A proline on a short helix, with a histidine and a leucine nearby, marked the binding site on the target, a bacterial p-cresol methylhydroxylase. The binder was a helical miniprotein of 85 residues. All structures and changes in binding came from a computer model's assessment of predicted interfaces, and none was measured.

Target sequence: MKSAIRTTIAMAALLGAALPAAGAEPEGKEVFDRYCIHCHGPGNETPGTLQLARTRGKELALLTERTDLAPEYIRHVVRHGLRSMPAFVPSELTDAHLEALVRYLTAGR

Starting binder: GPMTLREILAKFFLYKMKYVEGEISAEELADKLQKVVAAMKREGQSRETVREAVRLLRRLAEEERGDPEGAEAIRRAIAAAERLL

Folding the sequences together gives this model.
């Protein structure tokens, strides 16, 4: 019971010191990855990103890097759809998840 | 793990987009869409997911109504998906 604890202390490495800030743990990222990423993720096989590159230009294509998205615009598009993007009803993506997504997509502003 | 609904829809959109851009032929479009449907069958996708897939595919076919080859390729995938219902 003596020295073994000692190693755990050292190792504890102080997990607290290595952990990211609490504000960087987004439920909204989980919402994005579950519902949005297959169309709006990076790369050349995600049709939402490809469509936005065509209509808005490459610099506005990847949603996670945009800084111009207004919270109400995100809510509107998600609930009502936009052209080829189908709407999300609350039974699929709840209001709480929508708010988490909005915070995630606007956090870098 | 099995595809989510939105992953399935993304694949349908992608292949139709590639067809419209001229990257794949109408026959390649039919093949790729039917392969997604076959994967849905192998995964035992729910009846609700299949209905949403059919709903989207019908919308995509309607968008191609001025292009009989494209519309027919999509209708072949619709027929395959409806057999899962």
């Amino acid at each position: 019971m003596k020295s073994a604890i000692r190693t755990t202390i050292a190792m504890a490495a102080l997990l607290g010191a290595a952990l990211p800030a609490a504000g960087a743990e987004p439920e909204g990222k989980e919402v994005f990855d579950r519902y949005c990423i297959h169309c709006h993720g990076p790369g050349n096989e995600t049709p939402g990103t490809l469509q936005l590159a065509r209509t808005r230009g490459k610099e506005l294509a990847l949603l996670t890097e945009r800084t111009d998205l207004a919270p109400e615009y995100i809510r509107h598009v998600v609930r009502h759809g936009l052209r080829s993007m189908p709407a999300f009803v609350p039974s699929e993506l709840t209001d709480a998840h929508l708010e988490a997504l909005v915070r995630y997509l606007t956090a870098g502003r | 793990g099995p595809m989510t609904l939105r992953e399935i829809l993304a694949k349908f959109f992608l292949y139709k987009m590639k067809y419209v851009e001229g990257e794949i032929s109408a026959e390649e479009l039919a093949d790729k869409l039917q392969k997604v449907v076959a994967a849905m069958k192998r995964e035992g996708q729910s009846r609700e997911t299949v209905r949403e897939a059919v709903r989207l595919l019908r919308r995509l076919a309607e968008e191609e109504r001025g292009d009989p080859e494209g519309a027919e390729a999509i209708r072949r995938a619709i027929a395959a998906a409806e057999r899962l219902l």

That proline was the target's Pro47, and the binder's first helix ran across it, from the target's Tyr35 and Phe88 at one end to its Arg54 at the other. The binder's third helix reached a target loop running through Arg83, Ser84, Met85 and Pro86. Each round altered the incumbent, the best binder so far.

In round one, changing arginine 6 to tryptophan and leucine 14 to aspartate made the binder far less potent in the prediction. No reliable pose emerged. Arg6 had lain against the target's Tyr35 and Phe88, hydrogen-bonded to its Ala87 backbone and paired with its Glu92. Leu14 had covered the target's Glu45 and Pro47, where an aspartate would bring like charges together.

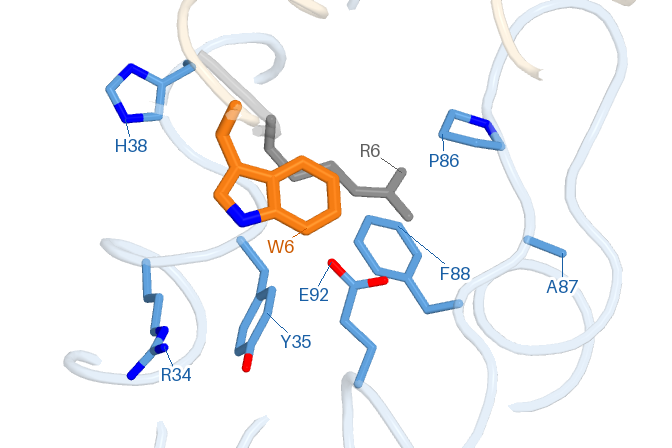
Arginine 6 to tryptophan near the target's Tyr35, Phe88 and Glu92, with the old side chain gray, the new one orange and target residues blue. Throughout, dashed lines are the polar contacts of just the one model drawn; a bond that most other predictions lack is treated as absent in the text.

Given arginine 6 to tryptophan and leucine 14 to phenylalanine in round two, the binder was predicted to bind better. Trp6 gave up arginine's polar bonds but rested on the target's Tyr35, Phe88 and Glu92. Phe14 kept leucine's contacts and also reached the target's Leu50. Both changes were carried forward. Since the tryptophan was common to both rounds, the aspartate had probably caused the earlier setback.

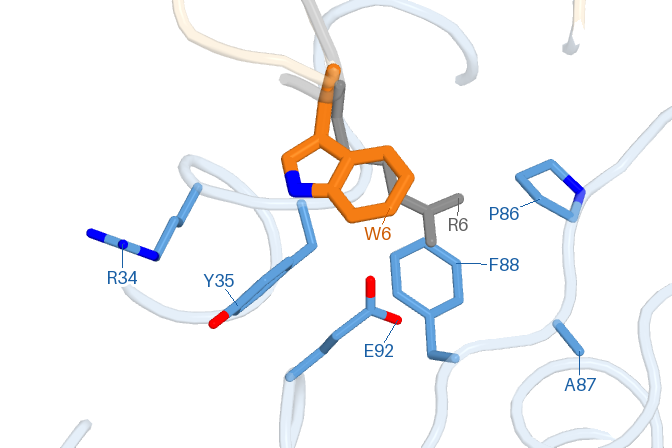
Arginine 6 to tryptophan, with the target's Tyr35, Ala87, Phe88 and Glu92.

Round three combined alanine 10 to valine with phenylalanine 14 to methionine, and the computed verdict was a severely impaired binder. The model could not place it with confidence. Ala10 had sat against the target's His38 and Pro47, so valine might have crowded them, while methionine removed the ring covering Leu50. Either could have been responsible.

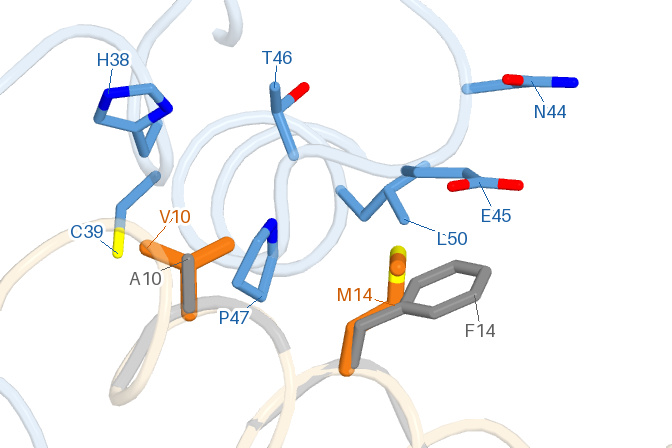
Alanine 10 to valine and phenylalanine 14 to methionine, overlaid on the earlier pose beside the target's His38, Pro47 and Leu50.

Once phenylalanine 14 to tyrosine and glutamate 21 to aspartate were made in round four, the modelled grip was about as tight as the incumbent's. Tyr14 touched the target's Glu45 and Leu50 but no longer Pro47. Asp21, though shorter than glutamate, preserved the salt bridge to the target's Arg54. Neither change was kept.

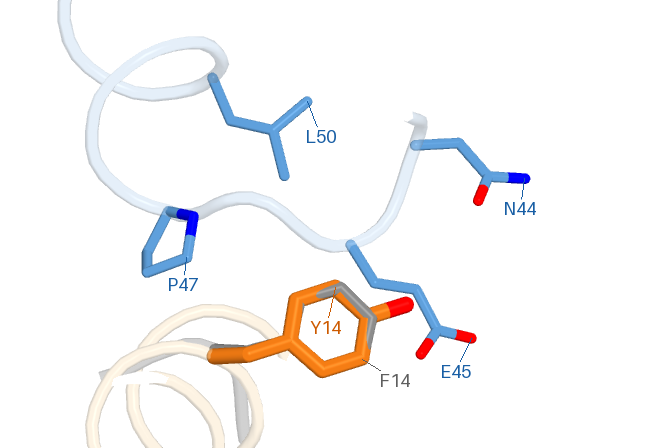
Phenylalanine 14 to tyrosine, with the target's Glu45, Pro47 and Leu50.

Upon changing only alanine 10 to valine in round five, the complex was predicted to form far less readily. No dependable pose was found, so valine alone sufficed for a loss like that in round three. Alanine's methyl group apparently filled the space against the target's His38 and Pro47, leaving no room for a branch.

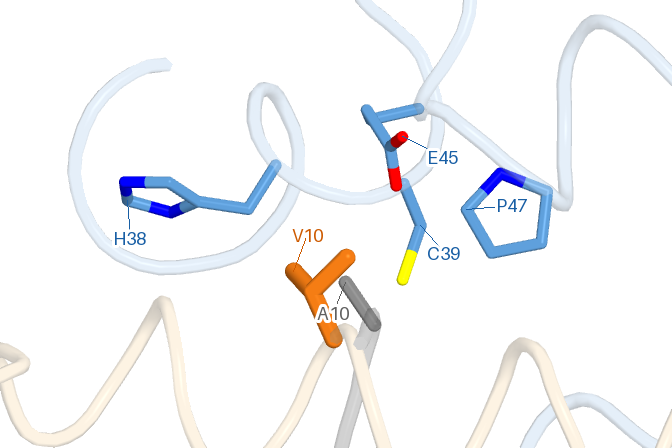
Alanine 10 to valine, with the target's His38, Cys39 and Pro47.

For glutamate 7 to serine with alanine 10 to aspartate, round six's computed call was much weaker binding. The variant had no convincing placement. Serine shortened a side chain that had leaned on the target's His38, and aspartate put bulk and charge where a methyl had been, with neither effect isolated.

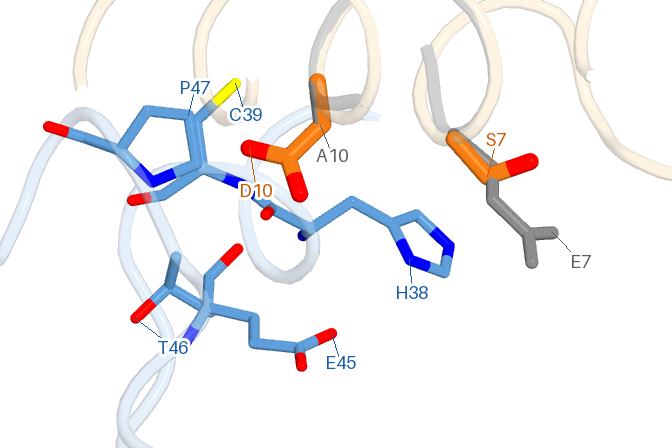
Glutamate 7 to serine and alanine 10 to aspartate, superimposed on the earlier pose near the target's His38, Glu45 and Pro47.

In round seven, alanine 10 to glutamine left the binder far less potent, according to the model. Again the pose was uncertain. Glutamine is neutral and, unlike valine, unbranched next to the backbone, so size seemed the common obstacle beside the target's His38 and Pro47.

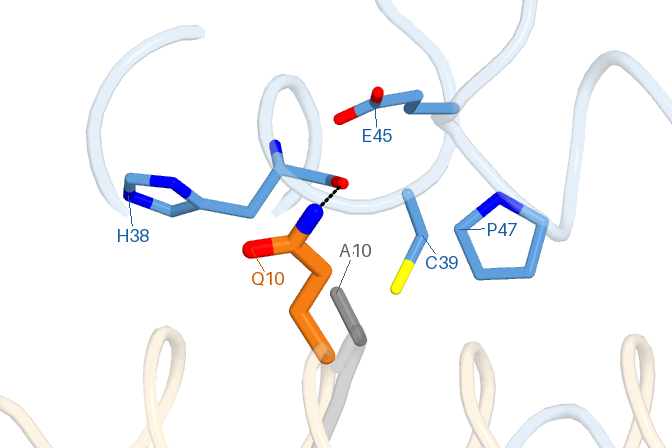
Alanine 10 to glutamine, with the target's His38, Glu45 and Pro47.

Given alanine 10 to arginine and phenylalanine 14 to isoleucine in round eight, the binder was expected to bind much worse. It had no trustworthy pose. Isoleucine's effect near the target's Leu50 could not be separated out, but arginine fitted the pattern at position 10, where every variant with a larger side chain had lost its footing.

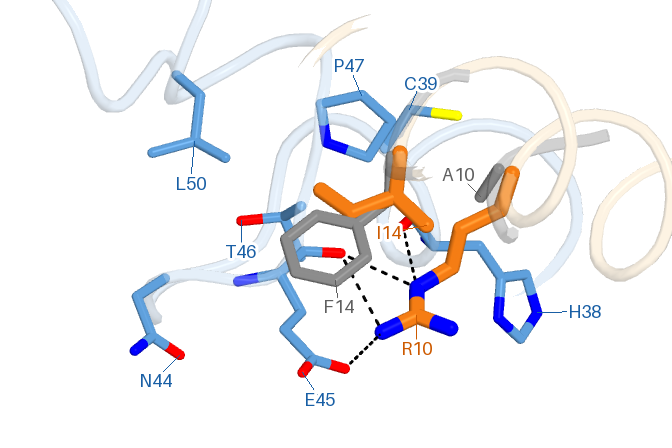
Alanine 10 to arginine and phenylalanine 14 to isoleucine, with the target's His38, Glu45, Pro47 and Leu50.

Round nine tested methionine 17 to valine, and the predicted verdict was a heavily impaired binder. Met17 had stretched over the target's Pro47, Leu50 and Gln51, whereas valine only grazed them. In this setting the shorter side chain seemed unable to span the gap.

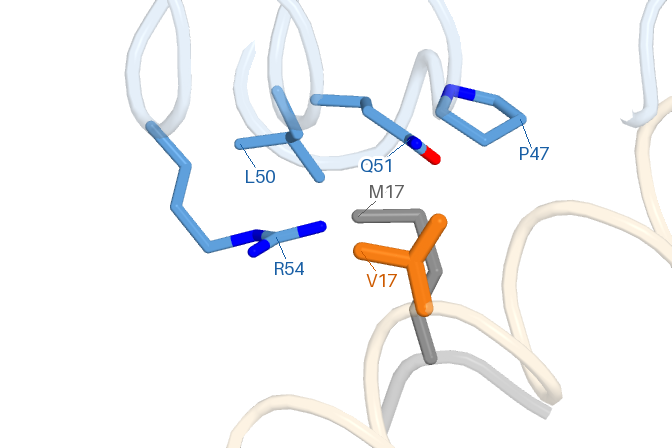
Methionine 17 to valine, with the target's Pro47, Leu50 and Gln51.

With phenylalanine 13 to tryptophan in round ten, the binder was computed to grip about as tightly as the incumbent. Phe13 lay against the target's Pro47 and Ser84, and the larger ring added Cys39, Gly48 and Gln51. Wider contact brought no clear gain, and phenylalanine stayed.

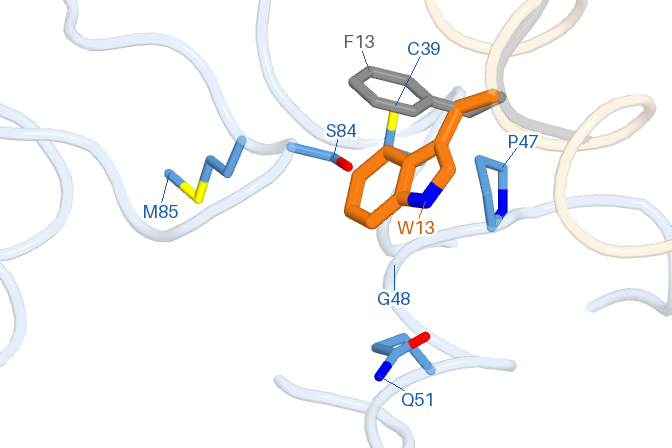
Phenylalanine 13 to tryptophan, with the target's Cys39, Pro47, Gly48, Gln51 and Ser84.

Upon changing methionine 17 to valine and leucine 56 to phenylalanine in round eleven, the modelled complex formed more readily. Leu56 had made no lasting contact, but Phe56 settled on the target's Pro86, and aromatic rings often sit well on proline. Val17 now rested properly on Pro47 and Leu50. The binder's Phe13 gained the target's Gln51, while its Arg59 gained Ser84 and a hydrogen bond to the Met85 backbone.

Comparison with round nine showed that Phe56 made the difference when valine was present, perhaps by reseating the binder, although it was never tried alone. Both changes entered the incumbent.

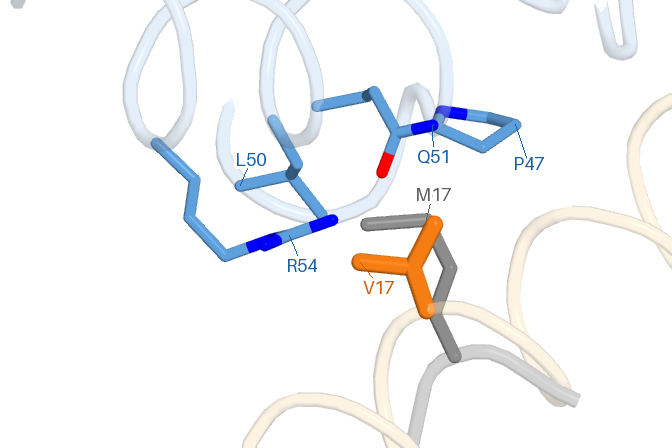
Methionine 17 to valine, with the target's Pro47, Leu50, Gln51 and Arg54.

For phenylalanine 13 to arginine in round twelve, the call was greatly weakened binding in the model. No firm pose remained. The ring had nestled among the target's Pro47, Gln51 and Ser84, which offered no negative charge to compensate a partly buried arginine.

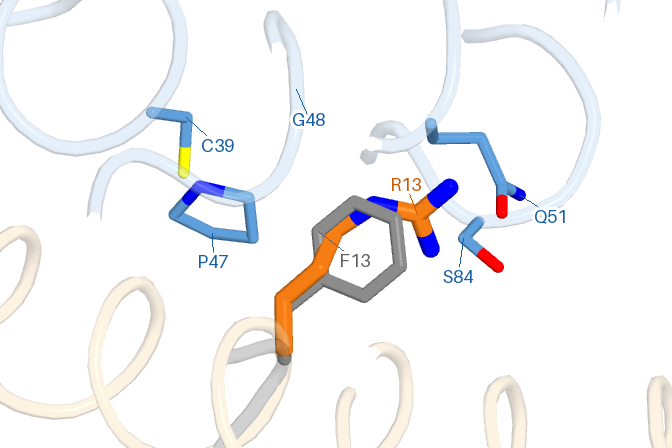
Phenylalanine 13 to arginine, placed on the earlier pose among the target's Pro47, Gln51 and Ser84.

In round thirteen, phenylalanine 13 to isoleucine lowered the binder's predicted potency. Isoleucine held the target's Pro47 and Ser84 but lost Gln51. The binder's Val17 also came away from Pro47 and Leu50, and its Arg59 from Pro86. New bonds from the binder's Glu21 to Arg54 and Glu63 to Ser84 evidently did not compensate. Being hydrophobic seemed insufficient without a ring's breadth.

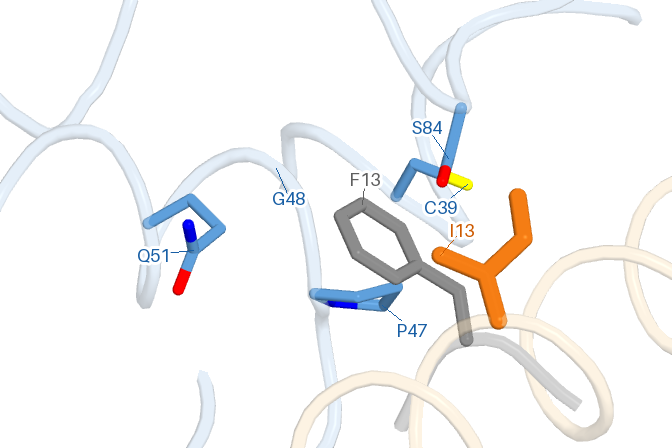
Phenylalanine 13 to isoleucine, with the target's Pro47, Gln51 and Ser84.

Given tryptophan 6 to methionine in round fourteen, the binder was expected to bind better. Both side chains lay on the target's Tyr35 and Phe88, so the contacts did not explain the gain. A flexible thioether may simply have fitted those rings more comfortably. Met6 was carried forward.

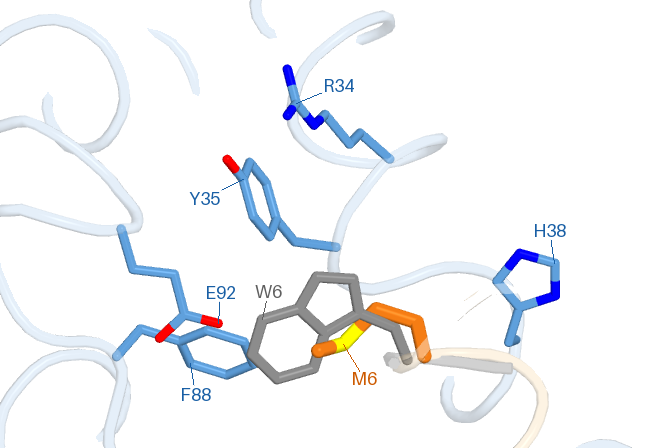
Tryptophan 6 to methionine, with the target's Tyr35 and Phe88.

Round fifteen paired methionine 6 to tyrosine with glutamate 63 to aspartate, and the model's verdict was a roughly equivalent binder. Tyr6 retained the target's Tyr35 and Phe88 and added a hydrogen bond to Glu92. Glu63 had rested on the target's Arg83 and Ser84, and Asp63 formed a salt bridge with the first and a hydrogen bond with the second. Such bonds may barely repay the water they displace. The incumbent stood.

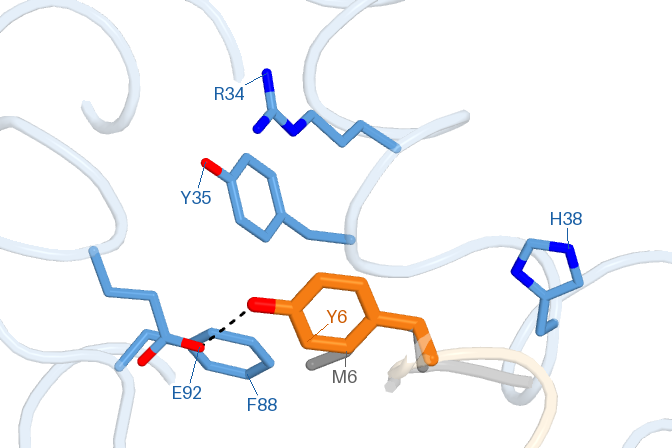
Methionine 6 to tyrosine, with the target's Tyr35, Phe88 and Glu92.

Once lysine 18 to phenylalanine and leucine 60 to phenylalanine were made in round sixteen, the predicted grip was far looser. The model found no secure placement. Lys18 had only brushed the target's Asn44 and Leu50, while Leu60 had sat on its Ser84. A ring might have crowded that loop, but either change could have been at fault.

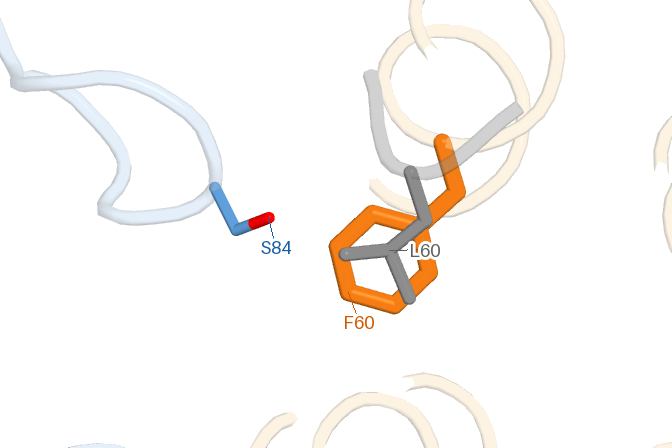
Leucine 60 to phenylalanine, beside the target's Ser84.

Upon changing phenylalanine 13 to serine and leucine 60 to tyrosine in round seventeen, the complex was computed to form much less readily. Ser13 reached only the target's Pro47, while Tyr60 stayed on Ser84. The binder's Lys16 lost its hydrogen bond to Ser84, and its Arg59 stopped packing against Ser84 and Met85, although its Glu21 and Glu63 picked up contacts. Removing the ring at 13 was a plausible cause, though tyrosine may have contributed.

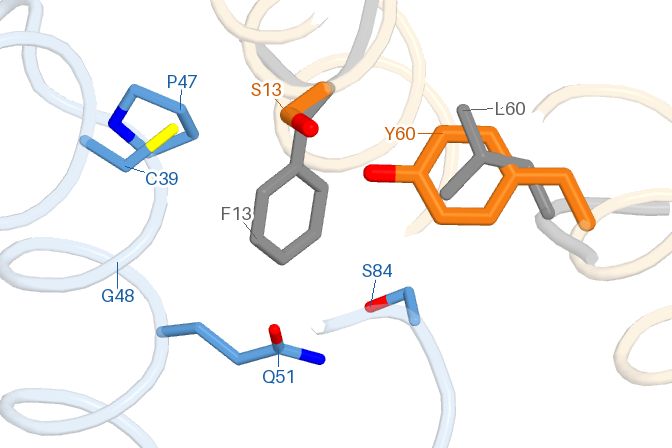
Phenylalanine 13 to serine and leucine 60 to tyrosine, with the target's Pro47, Gln51 and Ser84.

For arginine 59 to leucine in round eighteen, the predicted call was essentially unchanged binding. Arg59 had hydrogen-bonded to the backbone of the target's Arg83 and Met85 and lain along Ser84 through Pro86. Leucine kept only the packing on Ser84 and Pro86, suggesting that nonpolar contact could stand in for those bonds. Arginine was retained.

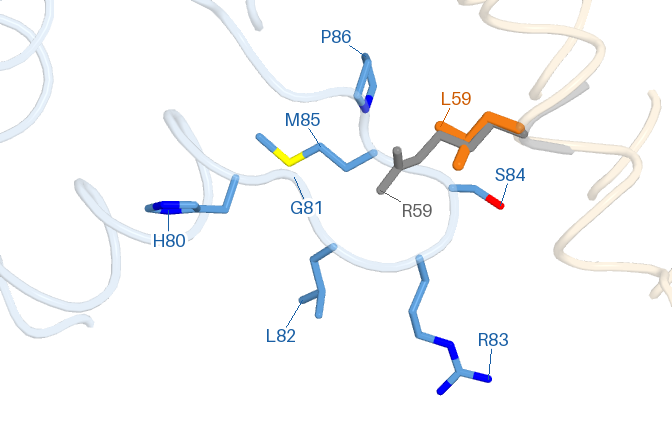
Arginine 59 to leucine, with the target's Arg83, Ser84, Met85 and Pro86.

In round nineteen, phenylalanine 14 to tyrosine left the binder about equally potent in the model. Both rings covered the target's Glu45, Pro47 and Leu50, though the binder's Glu63 slipped off Ser84. As in round four, the hydroxyl seemed to add little, and it was not adopted.

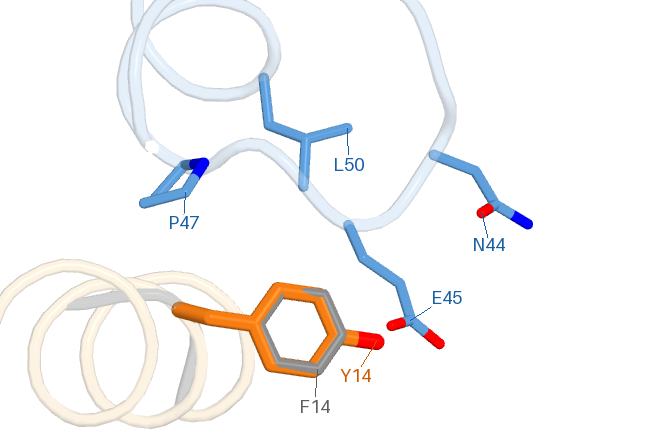
Phenylalanine 14 to tyrosine, beside the target's Asn44, Glu45, Pro47 and Leu50.

The best design overall came from round fourteen and differed from the start by Met6, Phe14, Val17 and Phe56. It was predicted to bind far better than the starting binder, with a confidently modelled interface.

Final binder: GPMTLMEILAKFFFYKVKYVEGEISAEELADKLQKVVAAMKREGQSRETVREAVRFLRRLAEEERGDPEGAEAIRRAIAAAERLL

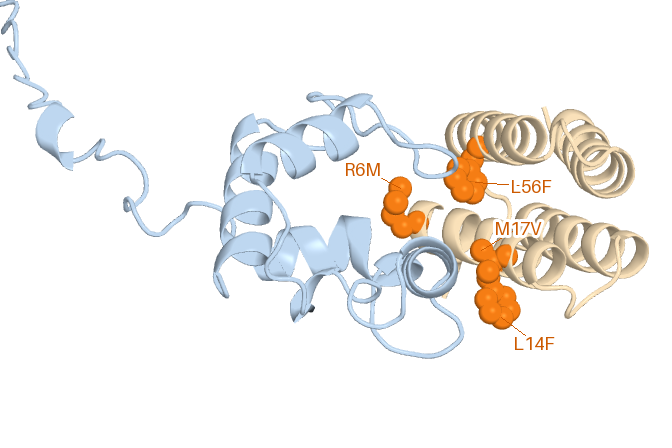
The whole final complex, with the target pale blue, the binder pale orange and side chains that differ from the start as orange spheres.

The predictions favored a close, largely nonpolar fit around the target's Pro47. The binder needed a small side chain at position 10, where only alanine served, and aromatic rings at 13 and 14, with tryptophan tolerated at the former and tyrosine at the latter. At position 6, methionine was preferred to tryptophan against the target's Tyr35 and Phe88. Valine at 17 was favored only alongside Phe56, which covered the target's Pro86. Along that target loop, binder position 59 accepted arginine or leucine.

The predictions argued against enlarging position 10, replacing the ring at 13 with a charged or smaller residue, and putting aspartate at 14 beside the target's Glu45. Rings at position 60 were suspect, though tested only with other changes. Extra hydrogen bonds and salt bridges offered no evident advantage in the model, which seemed to respond more to how well the side chains fitted.